# Nanobody replacements against an HD domain-containing protein

The target is an HD domain-containing protein from unclassified Caudoviricetes.

Target sequence: MIRDITKPYRNKKIGHYIRSGDISCCITGSNHNVVNHHLIGHGYSAIGTKVDDWAQMALTHDLHQELHGKGWKAFEDKYGRTQKSMVAETMGLLHAMDVIDLNIIDLEHGTPDWLVEEMEKLTHD

Starting nanobody, with each chain numbered sequentially: QWQLVESGGGLVQAGGSLRLSCTASGFDVGNNYMGWYRQTAGNEREWVAFIFPTGVLNYADSVKGRFTISRDNAKNTVYLQMNSLKPEDTAVYYCATLRVRRREGTMYWGQGTPVTVSS

Predicted starting complex, target first:
């Protein structure tokens, strides 16, 4: 299949599955009222930039609201977790659940080196 | 080589309990994403429970409150404590991990341990 790599990767299943209650919040471990949050900052400005659907993480609604209210940098400092690490954790889980195939996504769309690096931190010897 | 070996499966009466073990070699369970899956005849393998290196846990709705995943890093072993077992829990249970290397994610599976829950 030939796919236009200049367009953002879109997959509605990612957001729907995160919100289903089967995915725990990356920070608290709670599965109550978990929502999907698209990566912001780190070169992924919302203004004029569309974010690929693999760039999501699971957070409780309250933490999601705190992130937007406090700002991402202060949020990451407070909880000692980067959004990039949480994207990797959530995408690794969805891959293991067969909700997505990260190998196919990388092959057809490309994924940034930072995602691969964060994924590798979750699978060390 | 990354290897996983499950044990602890067997025959149990409904309402009973079993504890499954998964011992890893070639990597540390504490540094890796670890999961339990199960498969019934004629169906696709389904996830049951996961534990992240961070300690964050995930459970399928069908097992929440009845099953507990845990790990013992010193023994390099992951456990699935299964309580209040039902006939529909009858399946072959597999331990698995995800390895990401050279931009490729590969699932590693154990051989499986059969669990039969009788009425």
């Amino acid at each position: 299949m030939i796919r236009d790599i200049t367009k953002p990767y879109r997959n509605k299943k990612i957001g729907h599955y995160i919100r289903s209650g089967d995915i725990s919040c990356c920070i608290t471990g709670s599965n109550h009222n978990v929502v999907n949050h698209h990566l912001i900052g780190h070169g992924y400005s919302a203004i004029g930039t569309k974010v690929d659907d693999w760039a999501q993480m699971a957070l409780t609604h309250d933490l999601h609201q705190e992130l937007h209210g406090k700002g991402w940098k202060a949020f990451e400092d407070k909880y000692g977790r980067t959004q990039k690490s949480m994207v990797a954790e959530t995408m690794g889980l969805l891959h293991a659940m067969d909700v997505i195939d990260l190998n196919i996504i990388d092959l057809e769309h490309g994924t940034p080196d930072w995602l691969v690096e964060e994924m590798e931190k979750l699978t060390h010897d | 080589q990354w290897q996983l070996v499950e044990s602890g499966g067997g025959l149990v009466q409904a309402g009973g309990s079993l504890r499954l073990s998964c011992t890893a070699s070639g990597f540390d369970v504490g540094n890796n994403y670890m999961g339990w899956y199960r498969q019934t005849a004629g169906n696709e393998r389904e996830w049951v429970a996961f534990i992240f290196p961070t300690g964050v846990l995930n459970y399928a709705d069908s097992v929440k409150g009845r099953f507990t995943i845990s790990r013992d890093n010193a023994k390099n072993t992951v456990y699935l404590q299964m309580n209040s077992l039902k006939p529909e829990d009858t399946a072959v249970y597999y331990c698995a991990t995800l390895r990401v290397r050279r931009r490729e994610g590969t699932m590693y599976w154990g051989q499986g341990t059969p669990v039969t829950v009788s009425s």

None of these binders has been made or assayed; all structures and binding effects are predictions.

## Trial 1: Phe50Asp

Problem: The binder's Phe50, in CDR2, rests against target Leu93, Ala96 and Met97. What does aspartate do here?

Solution: Predicted affinity is much lower, and no reliable bound structure emerges. Burying a charge against this nonpolar patch is probably costly. The starting design remains the current lead.

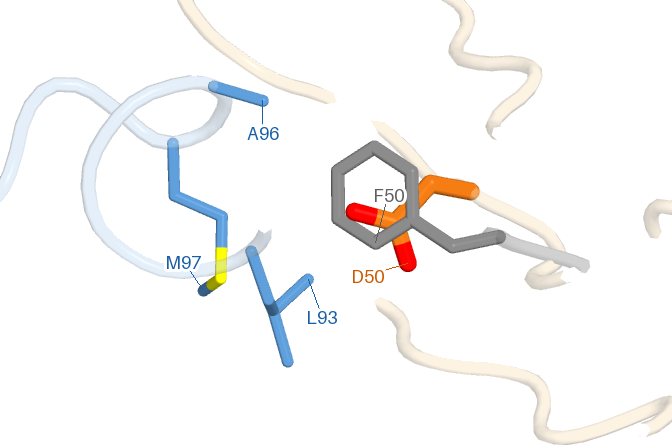
Phe50Asp, with the old side chain gray, the new one orange, and target Leu93, Ala96 and Met97 blue. These views use one predicted model apiece and draw its polar contacts as dashes; only those that persist from model to model count as bonds in the text.

## Trial 2: Leu57Met

Problem: Leu57 in CDR2 hydrogen-bonds through its backbone to target Ser24. How does methionine compare?

Solution: Predicted affinity is about the same, so leucine stays. The bond persists, presumably because it needs no particular side chain.

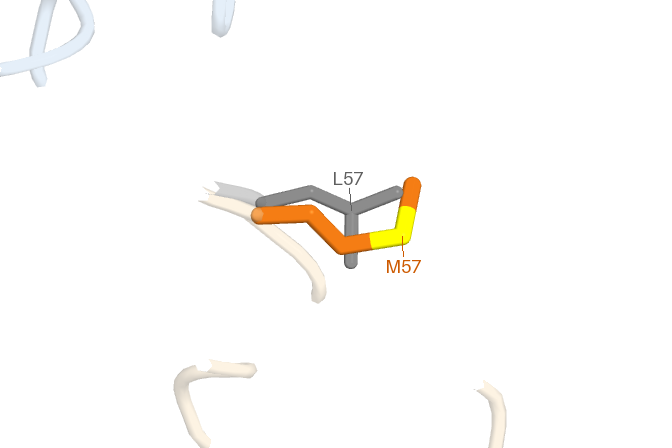
Leu57Met, with no target residue near enough to draw.

## Trial 3: Glu104Asn

Problem: Glu104 in CDR3 only grazes target Asn103. What follows when it becomes asparagine?

Solution: Binding is predicted to change little, and glutamate is retained. Asparagine hydrogen-bonds to target Asn103, but an exposed bond may gain little over bonding to water.

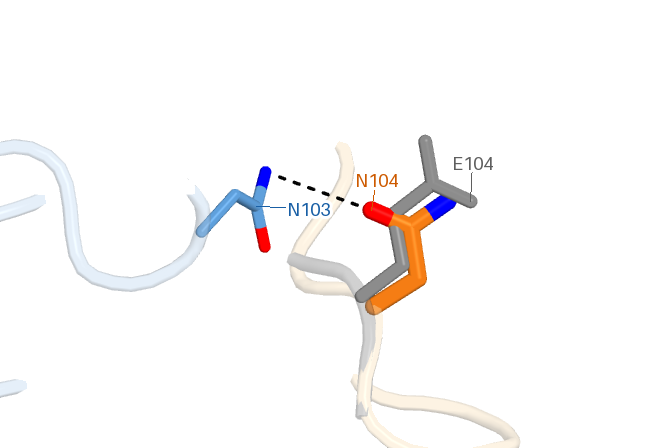
Glu104Asn beside target Asn103.

## Trial 4: Arg103Lys

Problem: The binder's Arg103, in CDR3, forms salt bridges with target Asp106 and Asp113, hydrogen-bonds to Thr111 and lies against Val116. How does lysine fare?

Solution: This replacement is predicted to impair binding severely and is dropped. The complex cannot be modelled confidently. Lysine keeps the charge, but its single amine probably cannot span the partners reached by arginine's broad guanidinium group.

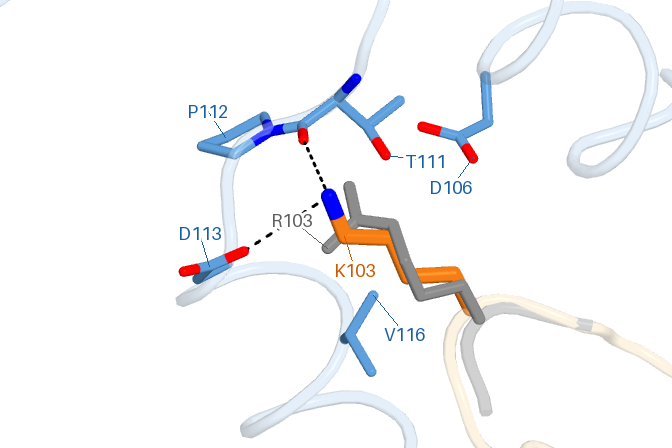
Arg103Lys among target Asp106, Thr111, Asp113 and Val116.

## Trial 5: Met107Phe

Problem: Met107 in CDR3 touches Ala96 on a target helix. What if it becomes phenylalanine?

Solution: Predicted affinity is lower, so methionine stays. The binder's placement becomes uncertain; a rigid ring may not fit where a flexible chain does.

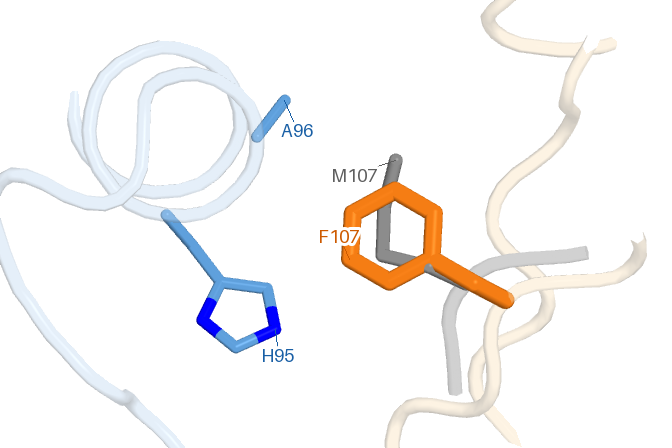
Met107Phe near target His95 and Ala96.

## Trial 6: Glu104Leu

Problem: Back in CDR3, Glu104 barely reaches target Asn103. What does leucine change?

Solution: Predicted affinity holds level, and the current lead stands. Leucine leans on target Asn103, yet acidic, neutral polar and nonpolar residues all fare alike, suggesting a peripheral position.

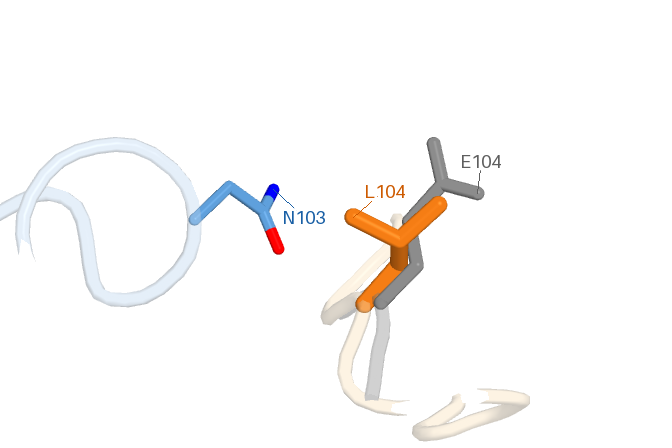
Glu104Leu beside target Asn103.

## Trial 7: Asn32Thr

Problem: Asn32 in CDR1 contacts target Thr123 and hydrogen-bonds to the backbone of His124. What happens with threonine?

Solution: Threonine is predicted to impair binding and is set aside. No dependable pose results. Its shorter, branched side chain may miss the backbone that asparagine's amide reaches.

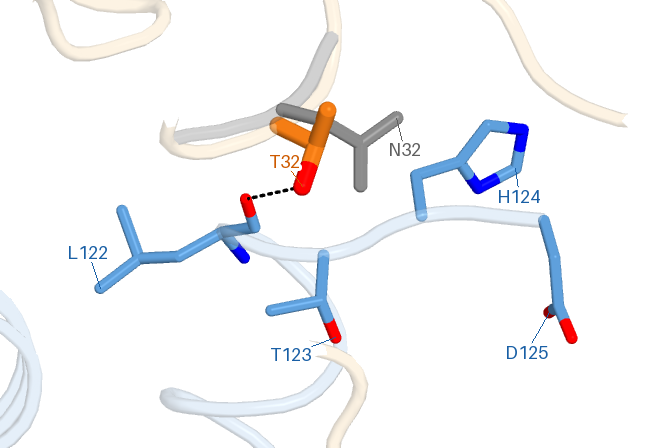
Asn32Thr alongside target Leu122, Thr123, His124 and Asp125.

## Trial 8: Leu57Gln

Problem: Leu57, whose backbone links CDR2 to target Ser24, now becomes glutamine. Does polarity matter here?

Solution: Predicted affinity hardly moves, and leucine is kept. As with methionine, the backbone bond survives, suggesting that the side chain contributes little.

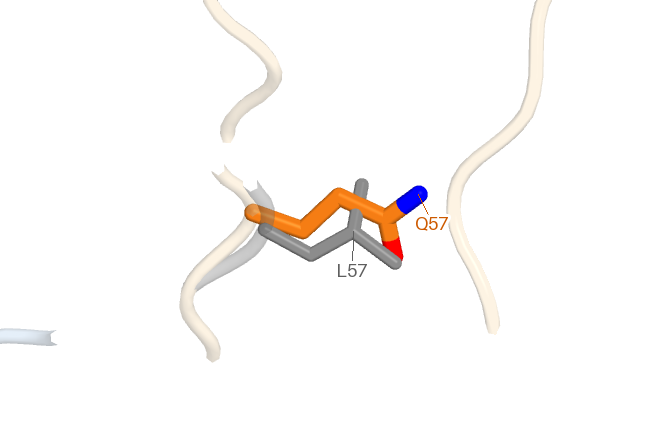
Leu57Gln, with no target residue within drawing range.

## Trial 9: Arg103Phe

Problem: Binder Arg103 engages target Asp106, Thr111, Asp113 and Val116. What does phenylalanine do in its place?

Solution: Predicted affinity is lower, so arginine stays. No convincing complex emerges, and the ring cannot supply arginine's salt bridges or hydrogen bonds. Since lysine fares worse still, arginine's geometry probably matters beyond its charge.

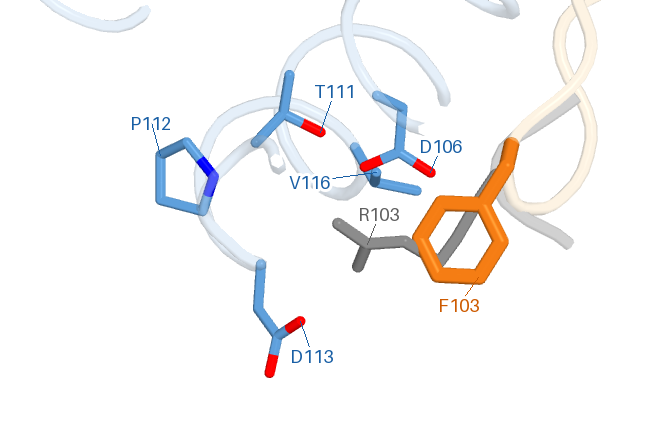
Arg103Phe among target Asp106, Thr111, Asp113 and Val116.

## Trial 10: Gly105Phe

Problem: Gly105 in CDR3 makes a backbone hydrogen bond to target Asn103. What is the effect of phenylalanine?

Solution: Predicted affinity is much higher, and this variant becomes the current lead. Phe105 keeps that bond, adds a backbone bond to target His95, and nestles against target His95, Leu102, Asn103 and Met119. The ring probably fills space that glycine leaves empty, outweighing hydrogen bonds lost elsewhere.

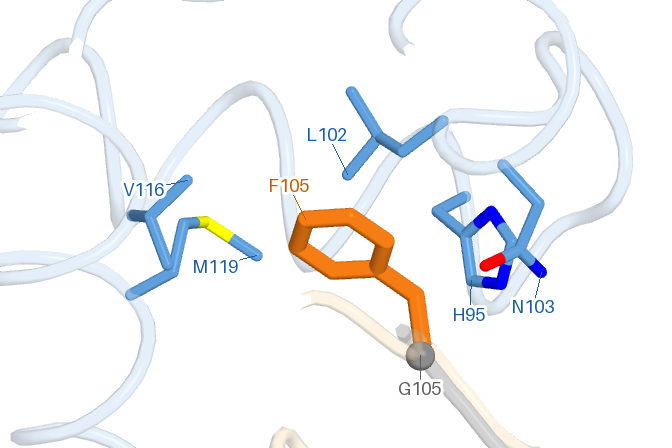
Gly105Phe amid target His95, Leu102, Asn103, Val116 and Met119.

## Trial 11: Tyr59Thr

Problem: Tyr59 in CDR2 just brushes target Asp22. How does the smaller threonine compare?

Solution: Predicted binding is essentially unchanged, so tyrosine remains. Threonine's contact is equally marginal, which likely explains the tie.

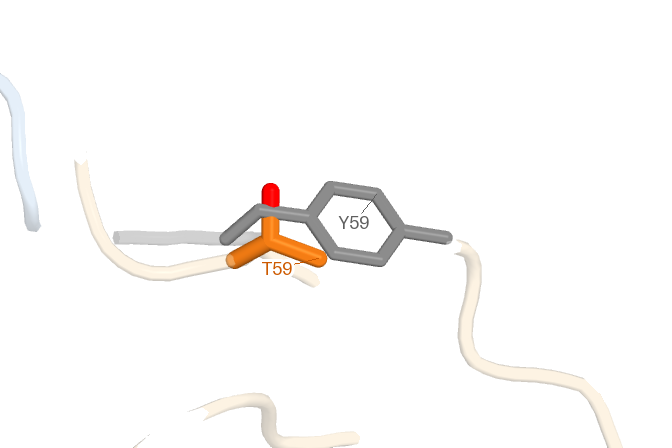
Tyr59Thr, with no target residue close enough to show.

## Trial 12: Leu98Gly

Problem: Leu98 in CDR3 sits against target Gly92 and His95. What comes of trimming it to glycine?

Solution: The replacement is predicted to impair binding and is not kept. Glycine only skims target Thr123, and binder Phe105 loses its bond to target His95. Leucine probably both covers the helix and braces CDR3.

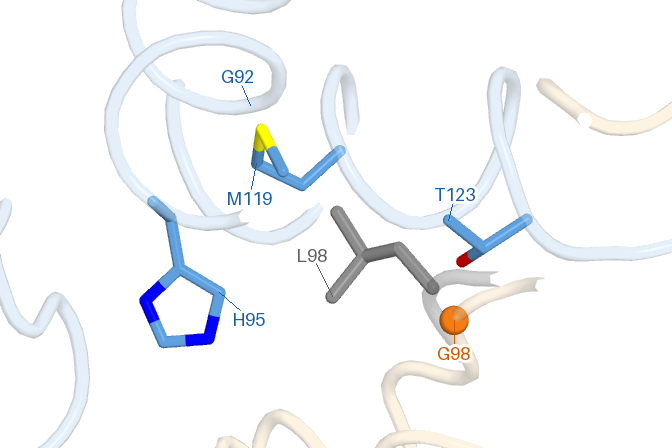
Leu98Gly near target Gly92, His95, Met119 and Thr123.

## Trial 13: Phe52Gln

Problem: Phe52 in CDR2 lies against target Glu89 and Leu93. How does glutamine fare there?

Solution: Glutamine is predicted to improve binding and joins Phe105 in the current lead. It touches the same residues, so its contacts do not explain the gain. An amide may suit the charged Glu89 better than a nonpolar ring does.

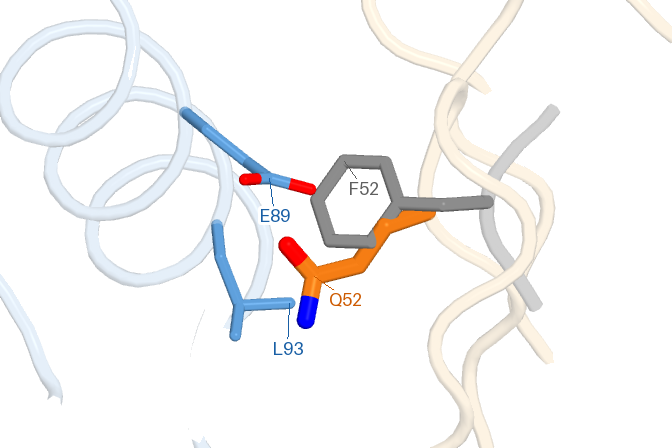
Phe52Gln beside target Glu89 and Leu93.

## Trial 14: Asn31Ser

Problem: Asn31 in CDR1 rests on target His124, and their backbones share a hydrogen bond. What does serine do?

Solution: Predicted affinity is similar, and asparagine stays. Serine keeps the contact without the bond, suggesting that this bond is dispensable.

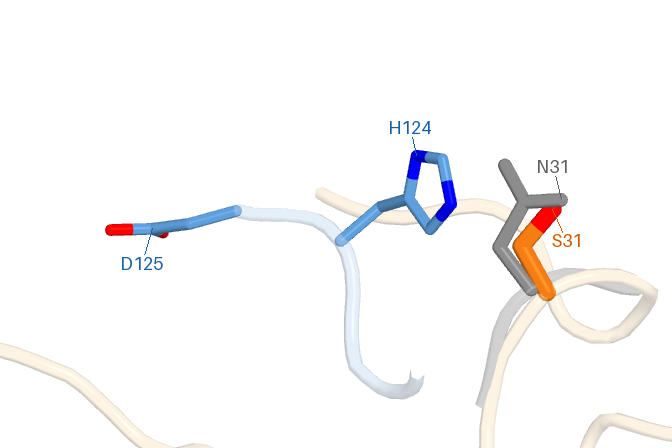
Asn31Ser near target His124 and Asp125.

## Trial 15: Tyr33Leu

Problem: In the current lead, CDR1's Tyr33 hydrogen-bonds to the backbone of target Glu89 and touches Gly92, Leu93 and Thr123. What happens with leucine?

Solution: Predicted affinity is higher, and leucine is carried forward. It retains only the Leu93 contact, while binder Gln52 now bonds to target Glu89's backbone and binder Trp2 to target Asp125. The smaller side chain may give Gln52 room to take over tyrosine's bond.

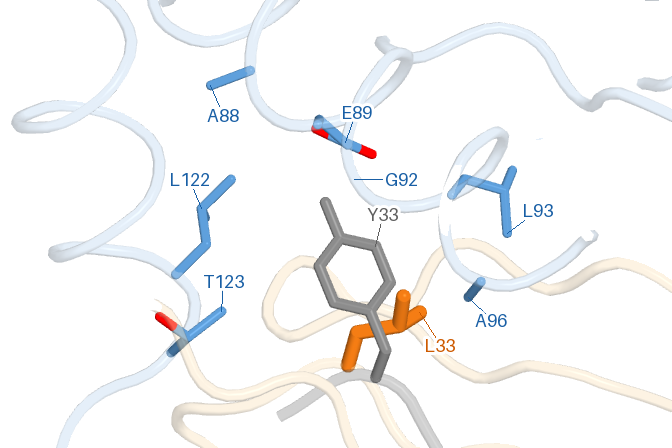
Tyr33Leu with target Glu89, Gly92, Leu93 and Thr123 among its neighbours.

## Trial 16: Asn31Phe

Problem: Binder Asn31 now simply leans on target His124. How does phenylalanine compare?

Solution: No appreciable change in binding is predicted, and the current lead stands. The ring meets the same histidine. Together with serine, it suggests a position indifferent to size.

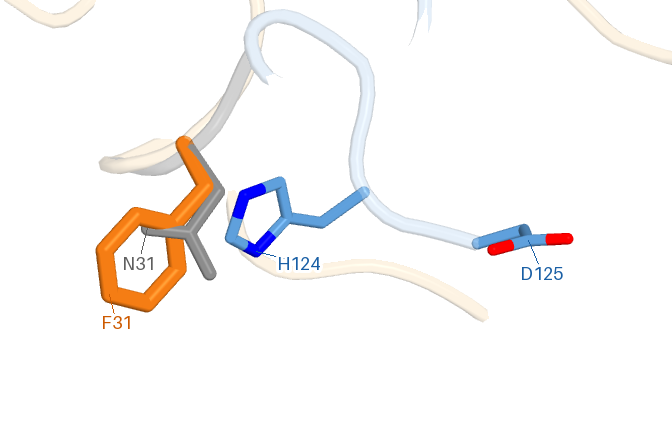
Asn31Phe near target His124 and Asp125.

## Gly105Phe, Phe52Gln and Tyr33Leu together

The best design carries these three replacements. Its predicted affinity is much higher than the starting design's, and its interface is modelled with confidence.

Final sequence: QWQLVESGGGLVQAGGSLRLSCTASGFDVGNNLMGWYRQTAGNEREWVAFIQPTGVLNYADSVKGRFTISRDNAKNTVYLQMNSLKPEDTAVYYCATLRVRRREFTMYWGQGTPVTVSS

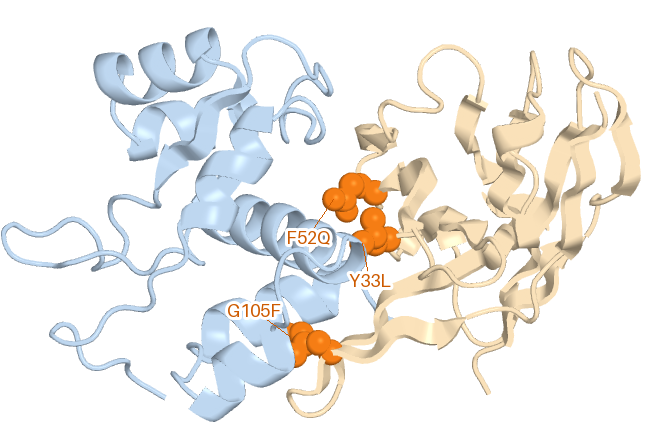
The final complex, with the target pale blue, the binder pale orange, and the Tyr33Leu, Phe52Gln and Gly105Phe side chains as orange spheres.

## What this target wants from a binder

The predictions favor nonpolar side chains along the target helix from Gly92 to Met97: binder Phe50, Leu98 and the flexible Met107, plus Phe105 reaching toward target Leu102 and Met119. Near target Glu89 and Leu93, they prefer binder Gln52 and Leu33 to the larger aromatics. They also favor specific polar groups: binder Arg103 between target Asp106 and Asp113, and binder Asn32 at the backbone of target His124.

Binder positions 31, 57, 59 and 104 tolerate the replacements tried without predicted gain. The predictions argue against an acid at binder position 50, threonine at 32, glycine at 98, a ring at 107, and exchanging Arg103, even for lysine.